The target is a YCII-related domain-containing protein.

Target sequence: MFIINFNFVKPIEEVNRFTEDHRNYISEQYNTGKFIIGGPKSPRTGGIVIANCDSKEEVYEILDKDPLIQKEVAEYSIIEFTPVMSTTDLNHYHQ

Starting minibinder sequence: SRELIRRAIEEVVAEADGLGAEEFARRAERLLERIARESGDPAIRESAERILRIVKRIMRQFGFSPEEAVRDIAGILRKVVQ

Predicted complex (target, then binder):
Amino acid sequence: MFIINFNFVKPIEEVNRFTEDHRNYISEQYNTGKFIIGGPKSPRTGGIVIANCDSKEEVYEILDKDPLIQKEVAEYSIIEFTPVMSTTDLNHYHQ
Amino acid sequence: SRELIRRAIEEVVAEADGLGAEEFARRAERLLERIARESGDPAIRESAERILRIVKRIMRQFGFSPEEAVRDIAGILRKVVQ
């Protein structure tokens, strides 16, 4: 599984120009089950997403199509981890 | 042809252990630029352009883990013809 850490690299006014397109794109990834949970950071300097992709390469390919990444108003980092513990309703992600 | 491209990718990937991360990334970029310019297959050209963008982003985010960047670039290079 993967943690995607988004960071804004432009003023929020510029980021907000692409937020609707970004939300539509990200909503598709939740609908397919590639993304599990996510939201804005506090303070809102970016966002976090937990992804259940088949490979790190798939995560890079999904993120390349993200409007915030394409418009260069955000950058990202990716952390891979092995899910071994969760609440009961997430037990099917365990390895 | 897909096979010639796959072989060229594996030759670049095989060089990773003998190179620093920046030199490996430059070789990966040069190969991808050549594929994007010279391949007769539009799908392969488009794939090479996409993978080139991803490689450049890995290098910009290249913080304190050059070994992870090399591993990630090697993995994404193989996606050009998959």

Nothing here was measured experimentally: all structures and effects on binding are computational predictions.

## Candidate 1: positions 53, 54 and 57

Relative to the starting binder, our first reference, p.Arg53His + p.Ile54Arg + p.Arg57Leu is computed to be strongly unfavorable. In the reference's helix 3, both arginines form salt bridges with target Asp64, while Ile54 rests against target Tyr60, Glu61 and Asp64. The candidate cannot be placed reliably on the target. Losing two charge pairs and a nonpolar contact is a plausible cause, but the effects cannot be separated.

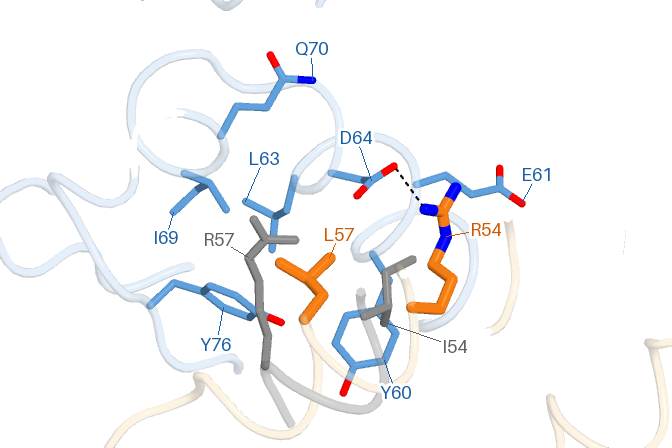
Binder p.Arg57Leu and p.Ile54Arg are shown with old side chains gray, new ones orange, and target residues, including Tyr60, Asp64 and Ile69, blue. Only one of the repeated predictions is pictured each time, with dashes for its possible hydrogen bonds; the text goes by what most predictions agree on, which may be fewer bonds.

## Candidate 2: positions 57 and 58

The pair p.Arg57Val + p.Ile58Val is expected to hurt. Besides pairing with target Asp64, binder Arg57 lies against target Ile69 and hydrogen-bonds to its backbone. Valine can form neither polar link and meets only target Tyr76. Binder Val58 keeps the contact with target Tyr60, but binder Arg50 and Lys79 lose their salt bridges to target Glu61, so the disturbance appears to spread.

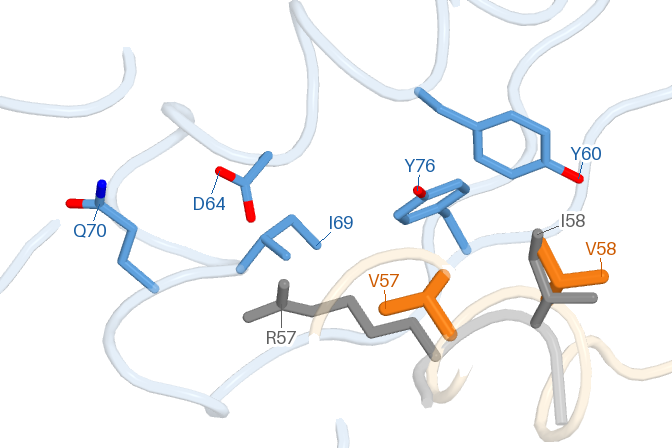
Binder p.Arg57Val and p.Ile58Val appear with target Tyr60, Asp64, Ile69 and Tyr76.

## Candidate 3: position 79

In helix 4, p.Lys79Arg is computed to be favorable, and this candidate becomes the reference. Either side chain lies against target Glu57 and forms a salt bridge with target Glu61. Elsewhere, binder Phe62 gains contact with target Tyr76. Arginine's broad guanidinium group may suit the acidic patch better, although the unchanged local contacts do not establish this.

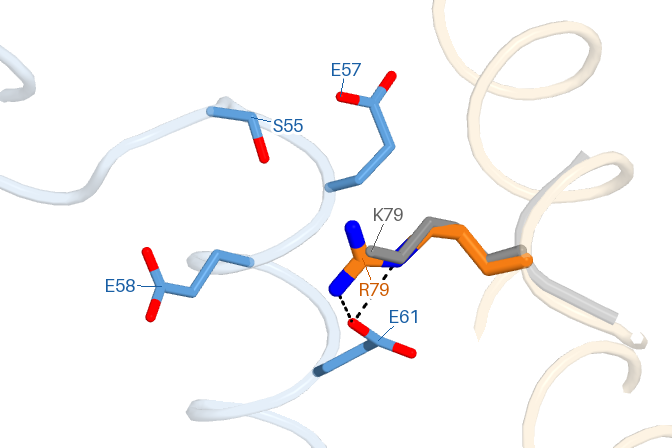
Binder p.Lys79Arg is drawn beside target Glu57, Glu58 and Glu61.

## Candidate 4: positions 57, 62 and 68

Introducing three tyrosines, p.Arg57Tyr + p.Phe62Tyr + p.Glu68Tyr, is expected to hurt greatly. Binder Tyr57 contacts target Tyr76 and hydrogen-bonds to its backbone, but gives up target Asp64 and Ile69. In the binder's loop, residue 62 trades packing against target Asn5, Asn7 and Glu75 through Ser77 for a hydrogen bond to target Lys56. Binder Glu68 pairs with that lysine, whereas Tyr68 finds no lasting partner. The new hydrogen bonds apparently cannot offset these losses.

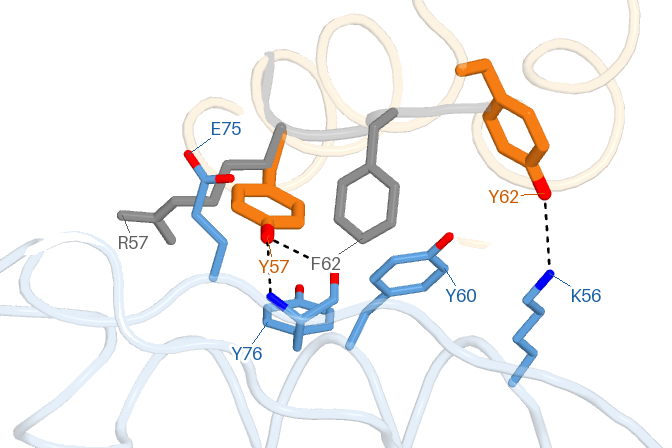
Binder p.Phe62Tyr and p.Arg57Tyr appear with target Lys56, Tyr60, Glu75 and Tyr76, the old binder overlaid on the new pose.

## Candidate 5: positions 53 and 62

The combination p.Arg53Glu + p.Phe62His is computed to be highly unfavorable. Charge reversal at binder position 53 reduces the salt bridge with target Asp64 to a marginal contact between two acids. Binder His62 retains none of phenylalanine's steady contacts with the target. Charge mismatch is a reasonable suspect, though neither substitution is tested alone.

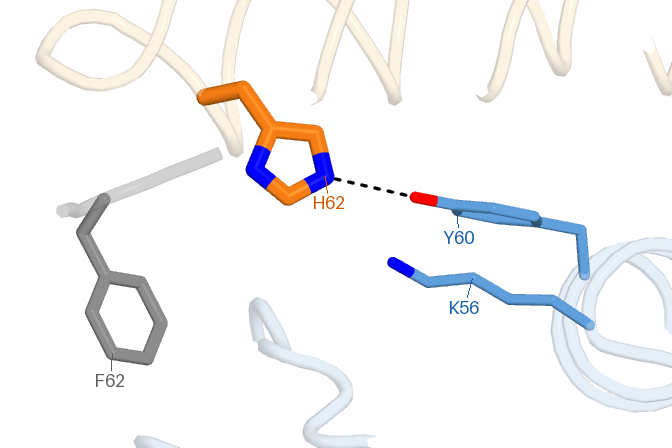
Binder p.Phe62His appears with target Lys56 and Tyr60, the old binder overlaid on the new pose.

## Candidate 6: position 61

On its own, p.Gln61Met is expected to hurt severely. From the binder's loop, Gln61 hydrogen-bonds to target Tyr60 and to the backbone of target Ile78, while resting against target Tyr76 and Ser77. Methionine merely grazes that Tyr60. The two side chains are similar in size, which suggests that glutamine's amide, able to both donate and accept hydrogen bonds, is what ties this loop to the target's strand.

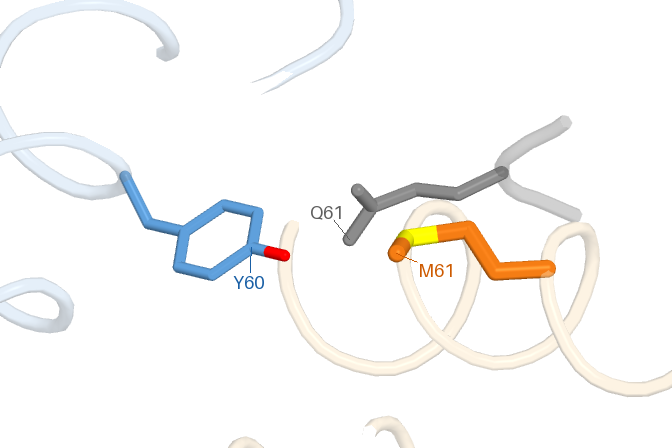
Binder p.Gln61Met appears with target Tyr60, the old binder overlaid on the new pose.

## Candidate 7: positions 26, 62 and 70

Together, p.Arg26Glu + p.Phe62Pro + p.Val70Lys are expected to help, and all three enter the reference. Binder positions 26, in helix 2, and 70, in helix 4, have no persistent target contact before or after. Binder Pro62 only brushes target Ser77, and binder Ile76 loses contact with target Glu61. The contacts therefore do not explain the gain. Proline might stiffen the loop, or the new charges might benefit the binder's own fold.

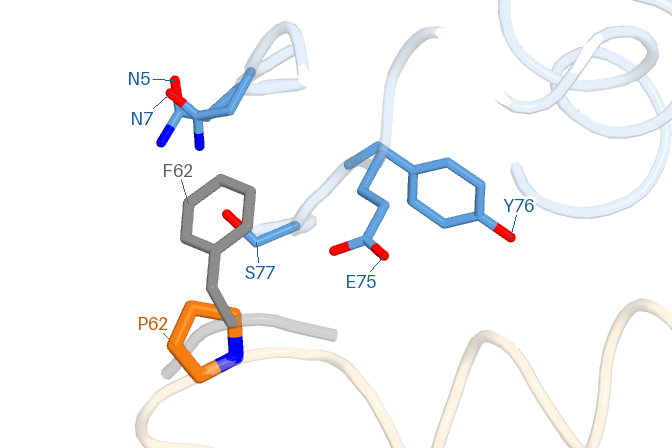
Binder p.Phe62Pro is shown with target Asn5, Asn7, Glu75, Tyr76 and Ser77.

## Candidate 8: positions 64 and 76

The pair p.Phe64Ile + p.Ile76Met is computed to be favorable, and both substitutions are carried forward. Binder loop residue 64 stays at the fringe of the interface. In helix 4, Ile76 meets only target Glu57, whereas Met76 also reaches target Tyr60 and Glu61. Binder Gln61 gains packing against the same tyrosine. A longer, flexible side chain plausibly fills the space between the helices better, although position 64 may contribute too.

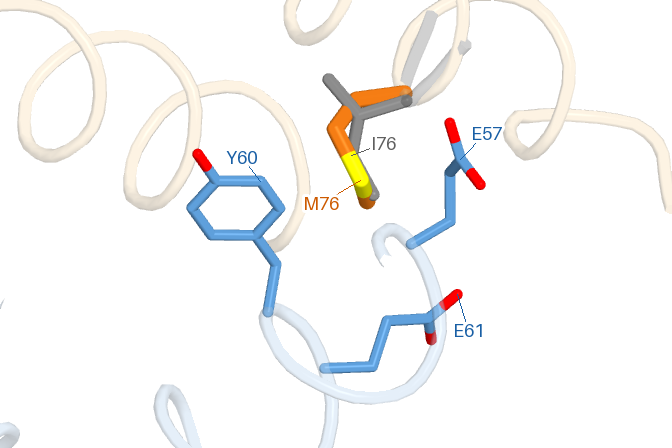
Binder p.Ile76Met is drawn with target Glu57, Tyr60 and Glu61.

## Candidate 9: positions 50, 53 and 58

For p.Arg50Lys + p.Arg53Phe + p.Ile58Glu, the computed effect is strongly unfavorable. In the reference, binder Arg50 pairs with target Glu61, binder Arg53 pairs with target Asp64, and binder Ile58 leans on target Tyr60. No dependable arrangement emerges for the candidate, so its contacts are unknown. Chemically, Phe53 removes a positive charge and Glu58 puts an acid at a nonpolar contact, and either could be costly.

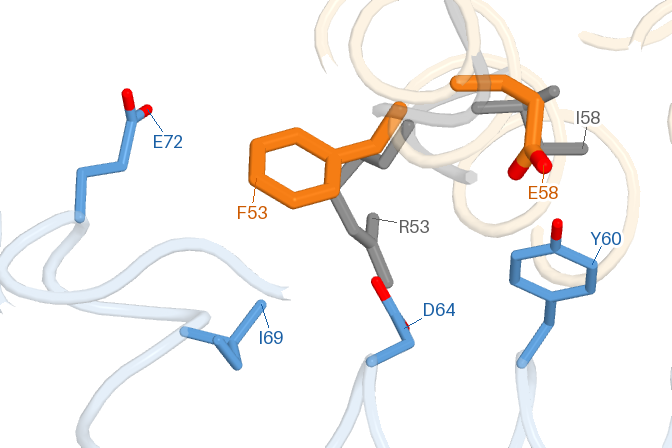
Binder p.Arg53Phe and p.Ile58Glu are overlaid on the reference pose beside target Tyr60, Asp64, Ile69 and Glu72.

## Candidate 10: positions 50, 57 and 75

Combining p.Arg50Tyr + p.Arg57Gln + p.Gly75Arg is expected to hurt. Binder Tyr50 replaces the salt bridge to target Glu61 with a hydrogen bond and packing. Binder Gln57 keeps target Tyr76 but loses target Asp64 and Ile69. In helix 4, Arg75 settles against target Glu57, while Arg79 loses packing against target Glu61. The added contacts seem a poor exchange for two salt bridges.

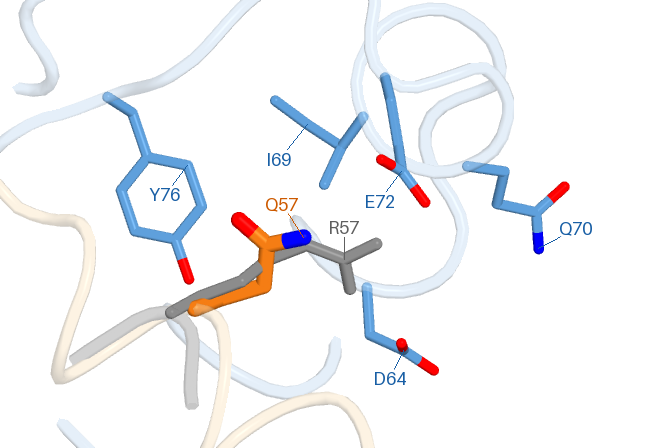
Binder p.Arg57Gln is shown with target Asp64, Ile69 and Tyr76.

## Candidate 11: positions 53 and 79

The substitutions p.Arg53Lys + p.Arg79Glu are computed to be unfavorable. Binder Lys53 remains positive yet scarcely reaches target Asp64, suggesting that arginine's length and shape matter. Binder Glu79 still lies against target Glu57 but cannot form the salt bridge to target Glu61. A new salt bridge from binder Arg60 to target Glu72, and packing of binder Pro62 against target Glu75, apparently do not compensate.

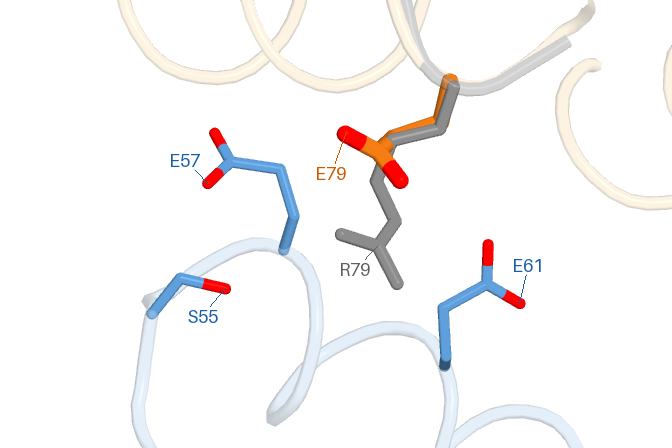
Binder p.Arg79Glu appears beside target Ser55, Glu57 and Glu61.

## Candidate 12: position 54

The single substitution p.Ile54Asn is expected to hurt greatly. Binder Ile54 spans Tyr60, Glu61 and Asp64 on the target's helix, whereas the polar asparagine keeps only the tyrosine. Its neighbors suffer too: binder Arg50 loses its salt bridge to target Glu61, and binder Arg57 loses its hydrogen bond to target Ile69 and its contact with target Tyr76. Isoleucine probably seats helix 3 so that these arginines can reach their partners.

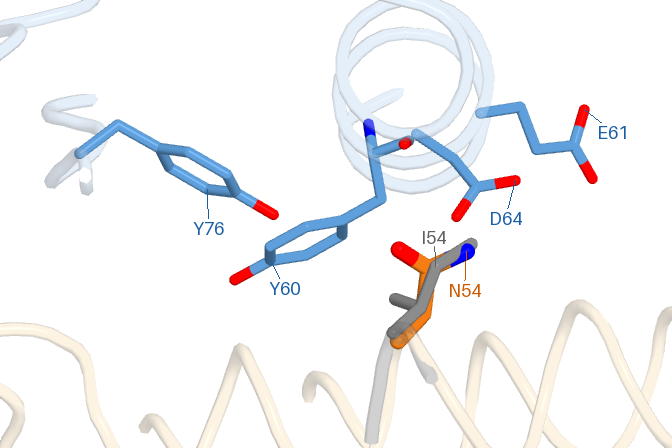
Binder p.Ile54Asn is drawn with target Tyr60, Glu61, Asp64 and Tyr76.

## Candidate 13: position 62

In the loop, p.Pro62Val is computed to be about neutral, so the reference keeps proline. Binder Pro62 skims target Glu75, Tyr76 and Ser77, and valine skims only the serine. Little contact is at stake, and the result argues against a special need for proline's rigidity.

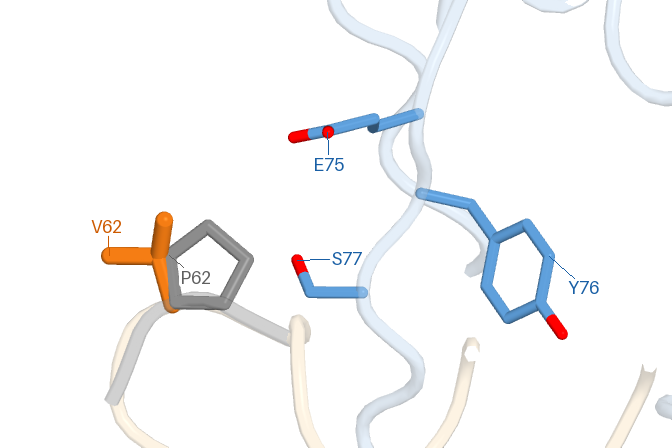
Binder p.Pro62Val is shown near target Glu75, Tyr76 and Ser77.

## Candidate 14: positions 50, 72 and 75

The set p.Arg50Met + p.Asp72Pro + p.Gly75Ala is computed to be highly unfavorable. Binder Asp72 nestles against target Lys56 and Tyr60, making a salt bridge with the first and a hydrogen bond with the second. Proline retains only a faint contact with the tyrosine and may distort helix 4. Binder Met50 contacts target Glu61 and Asp64 without a charge pair, and binder Ala75 meets target Glu57. Binder Gln61 also loses its hold on the target's strand, suggesting a wider disruption.

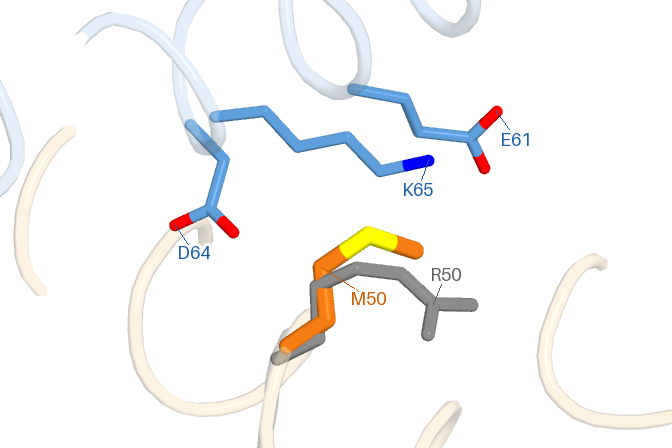
Binder p.Arg50Met appears with target Glu61, Asp64 and Lys65.

## Candidate 15: positions 54, 75 and 79

Applying p.Ile54Lys + p.Gly75Glu + p.Arg79Lys is expected to hurt severely. Binder Lys54 contacts only target Asp64, and the binder's new Glu75 sits near the like-charged target Glu57. Salt bridges from binder positions 50, 53 and 79 all disappear, as does the contact between binder Met76 and target Glu61. Because Lys79 does form its bridge in the starting design, poorer packing and repulsion seem likelier causes than that lysine alone.

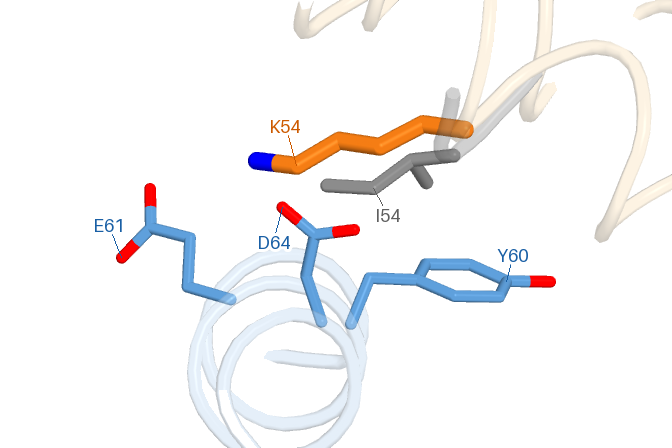
Binder p.Ile54Lys is drawn beside target Tyr60, Glu61 and Asp64.

## Candidate 16: position 37

The charge reversal p.Arg37Glu is expected to make little difference and is not retained. Neither side chain at this position in the binder's helix 2 maintains contact with the target. An added acid thus seems tolerable when it lies away from the target's acidic patch.

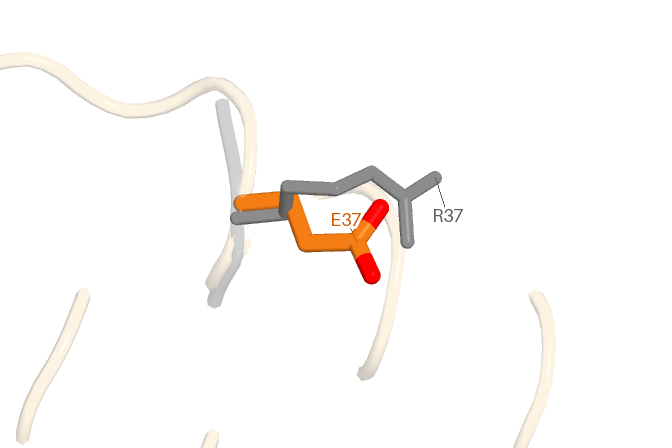
Binder p.Arg37Glu is shown with no target residue near enough to draw.

## Candidate 17: position 54

By itself, p.Ile54His is computed to be strongly unfavorable. Histidine preserves contact with target Tyr60, Glu61 and Asp64 and adds a hydrogen bond to the glutamate, against which binder Arg50 now also rests. However, binder Arg57 loses its hydrogen bond to target Ile69, and binder Gln61 and Arg79 lose packing against target Tyr60 and Glu61, respectively. A flat, polar ring can apparently touch the same residues as isoleucine without reproducing its fit.

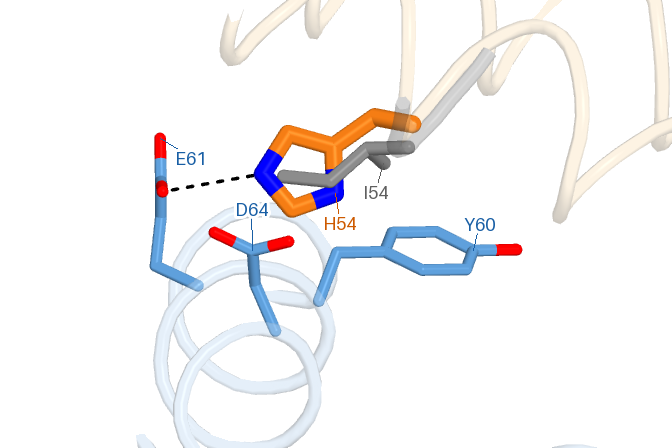
Binder p.Ile54His appears with target Tyr60, Glu61 and Asp64.

## The resulting design

The best design overall is candidate 8, which carries p.Arg26Glu + p.Phe62Pro + p.Phe64Ile + p.Val70Lys + p.Ile76Met + p.Lys79Arg. It is computed to be far more favorable than the start, and its interface is modelled with confidence.

Final sequence: SRELIRRAIEEVVAEADGLGAEEFAERAERLLERIARESGDPAIRESAERILRIVKRIMRQPGISPEEAKRDIAGMLRRVVQ

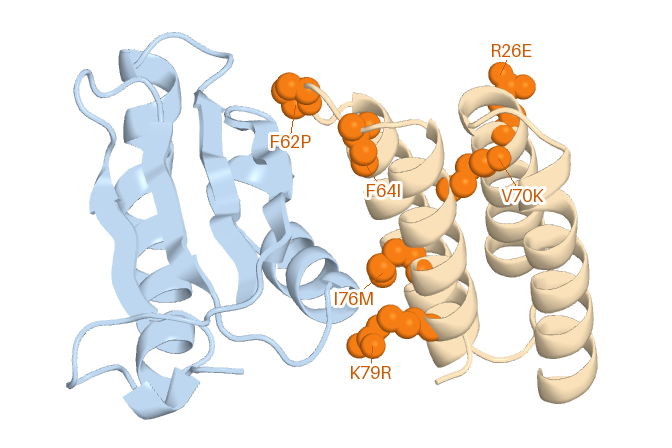
The whole final complex shows the target in pale blue and the binder in pale orange, with side chains that differ from the start as orange spheres.

The predictions favor nonpolar packing around target Tyr60, supplied by binder Ile54, Ile58 and Met76. The evidence is clearest for Ile54, where both polar replacements tested alone are very costly. Around this center, they favor arginines at binder positions 50 and 79 facing target Glu61, and at 53 and 57 facing target Asp64. Acidic binder residues 68 and 72 complement target Lys56, while the amide of binder Gln61 links target Tyr60 to the backbone of target Ile78.

Binder position 37 tolerates charge reversal, and position 62 accepts proline or valine. The predictions disfavor polar residues at binder position 54 and loss of the amide at 61. Less directly, since these changes come in combinations, they also disfavor replacing the interface arginines, putting proline at position 72 in helix 4, and pointing acids toward target Glu57, Glu61 or Asp64.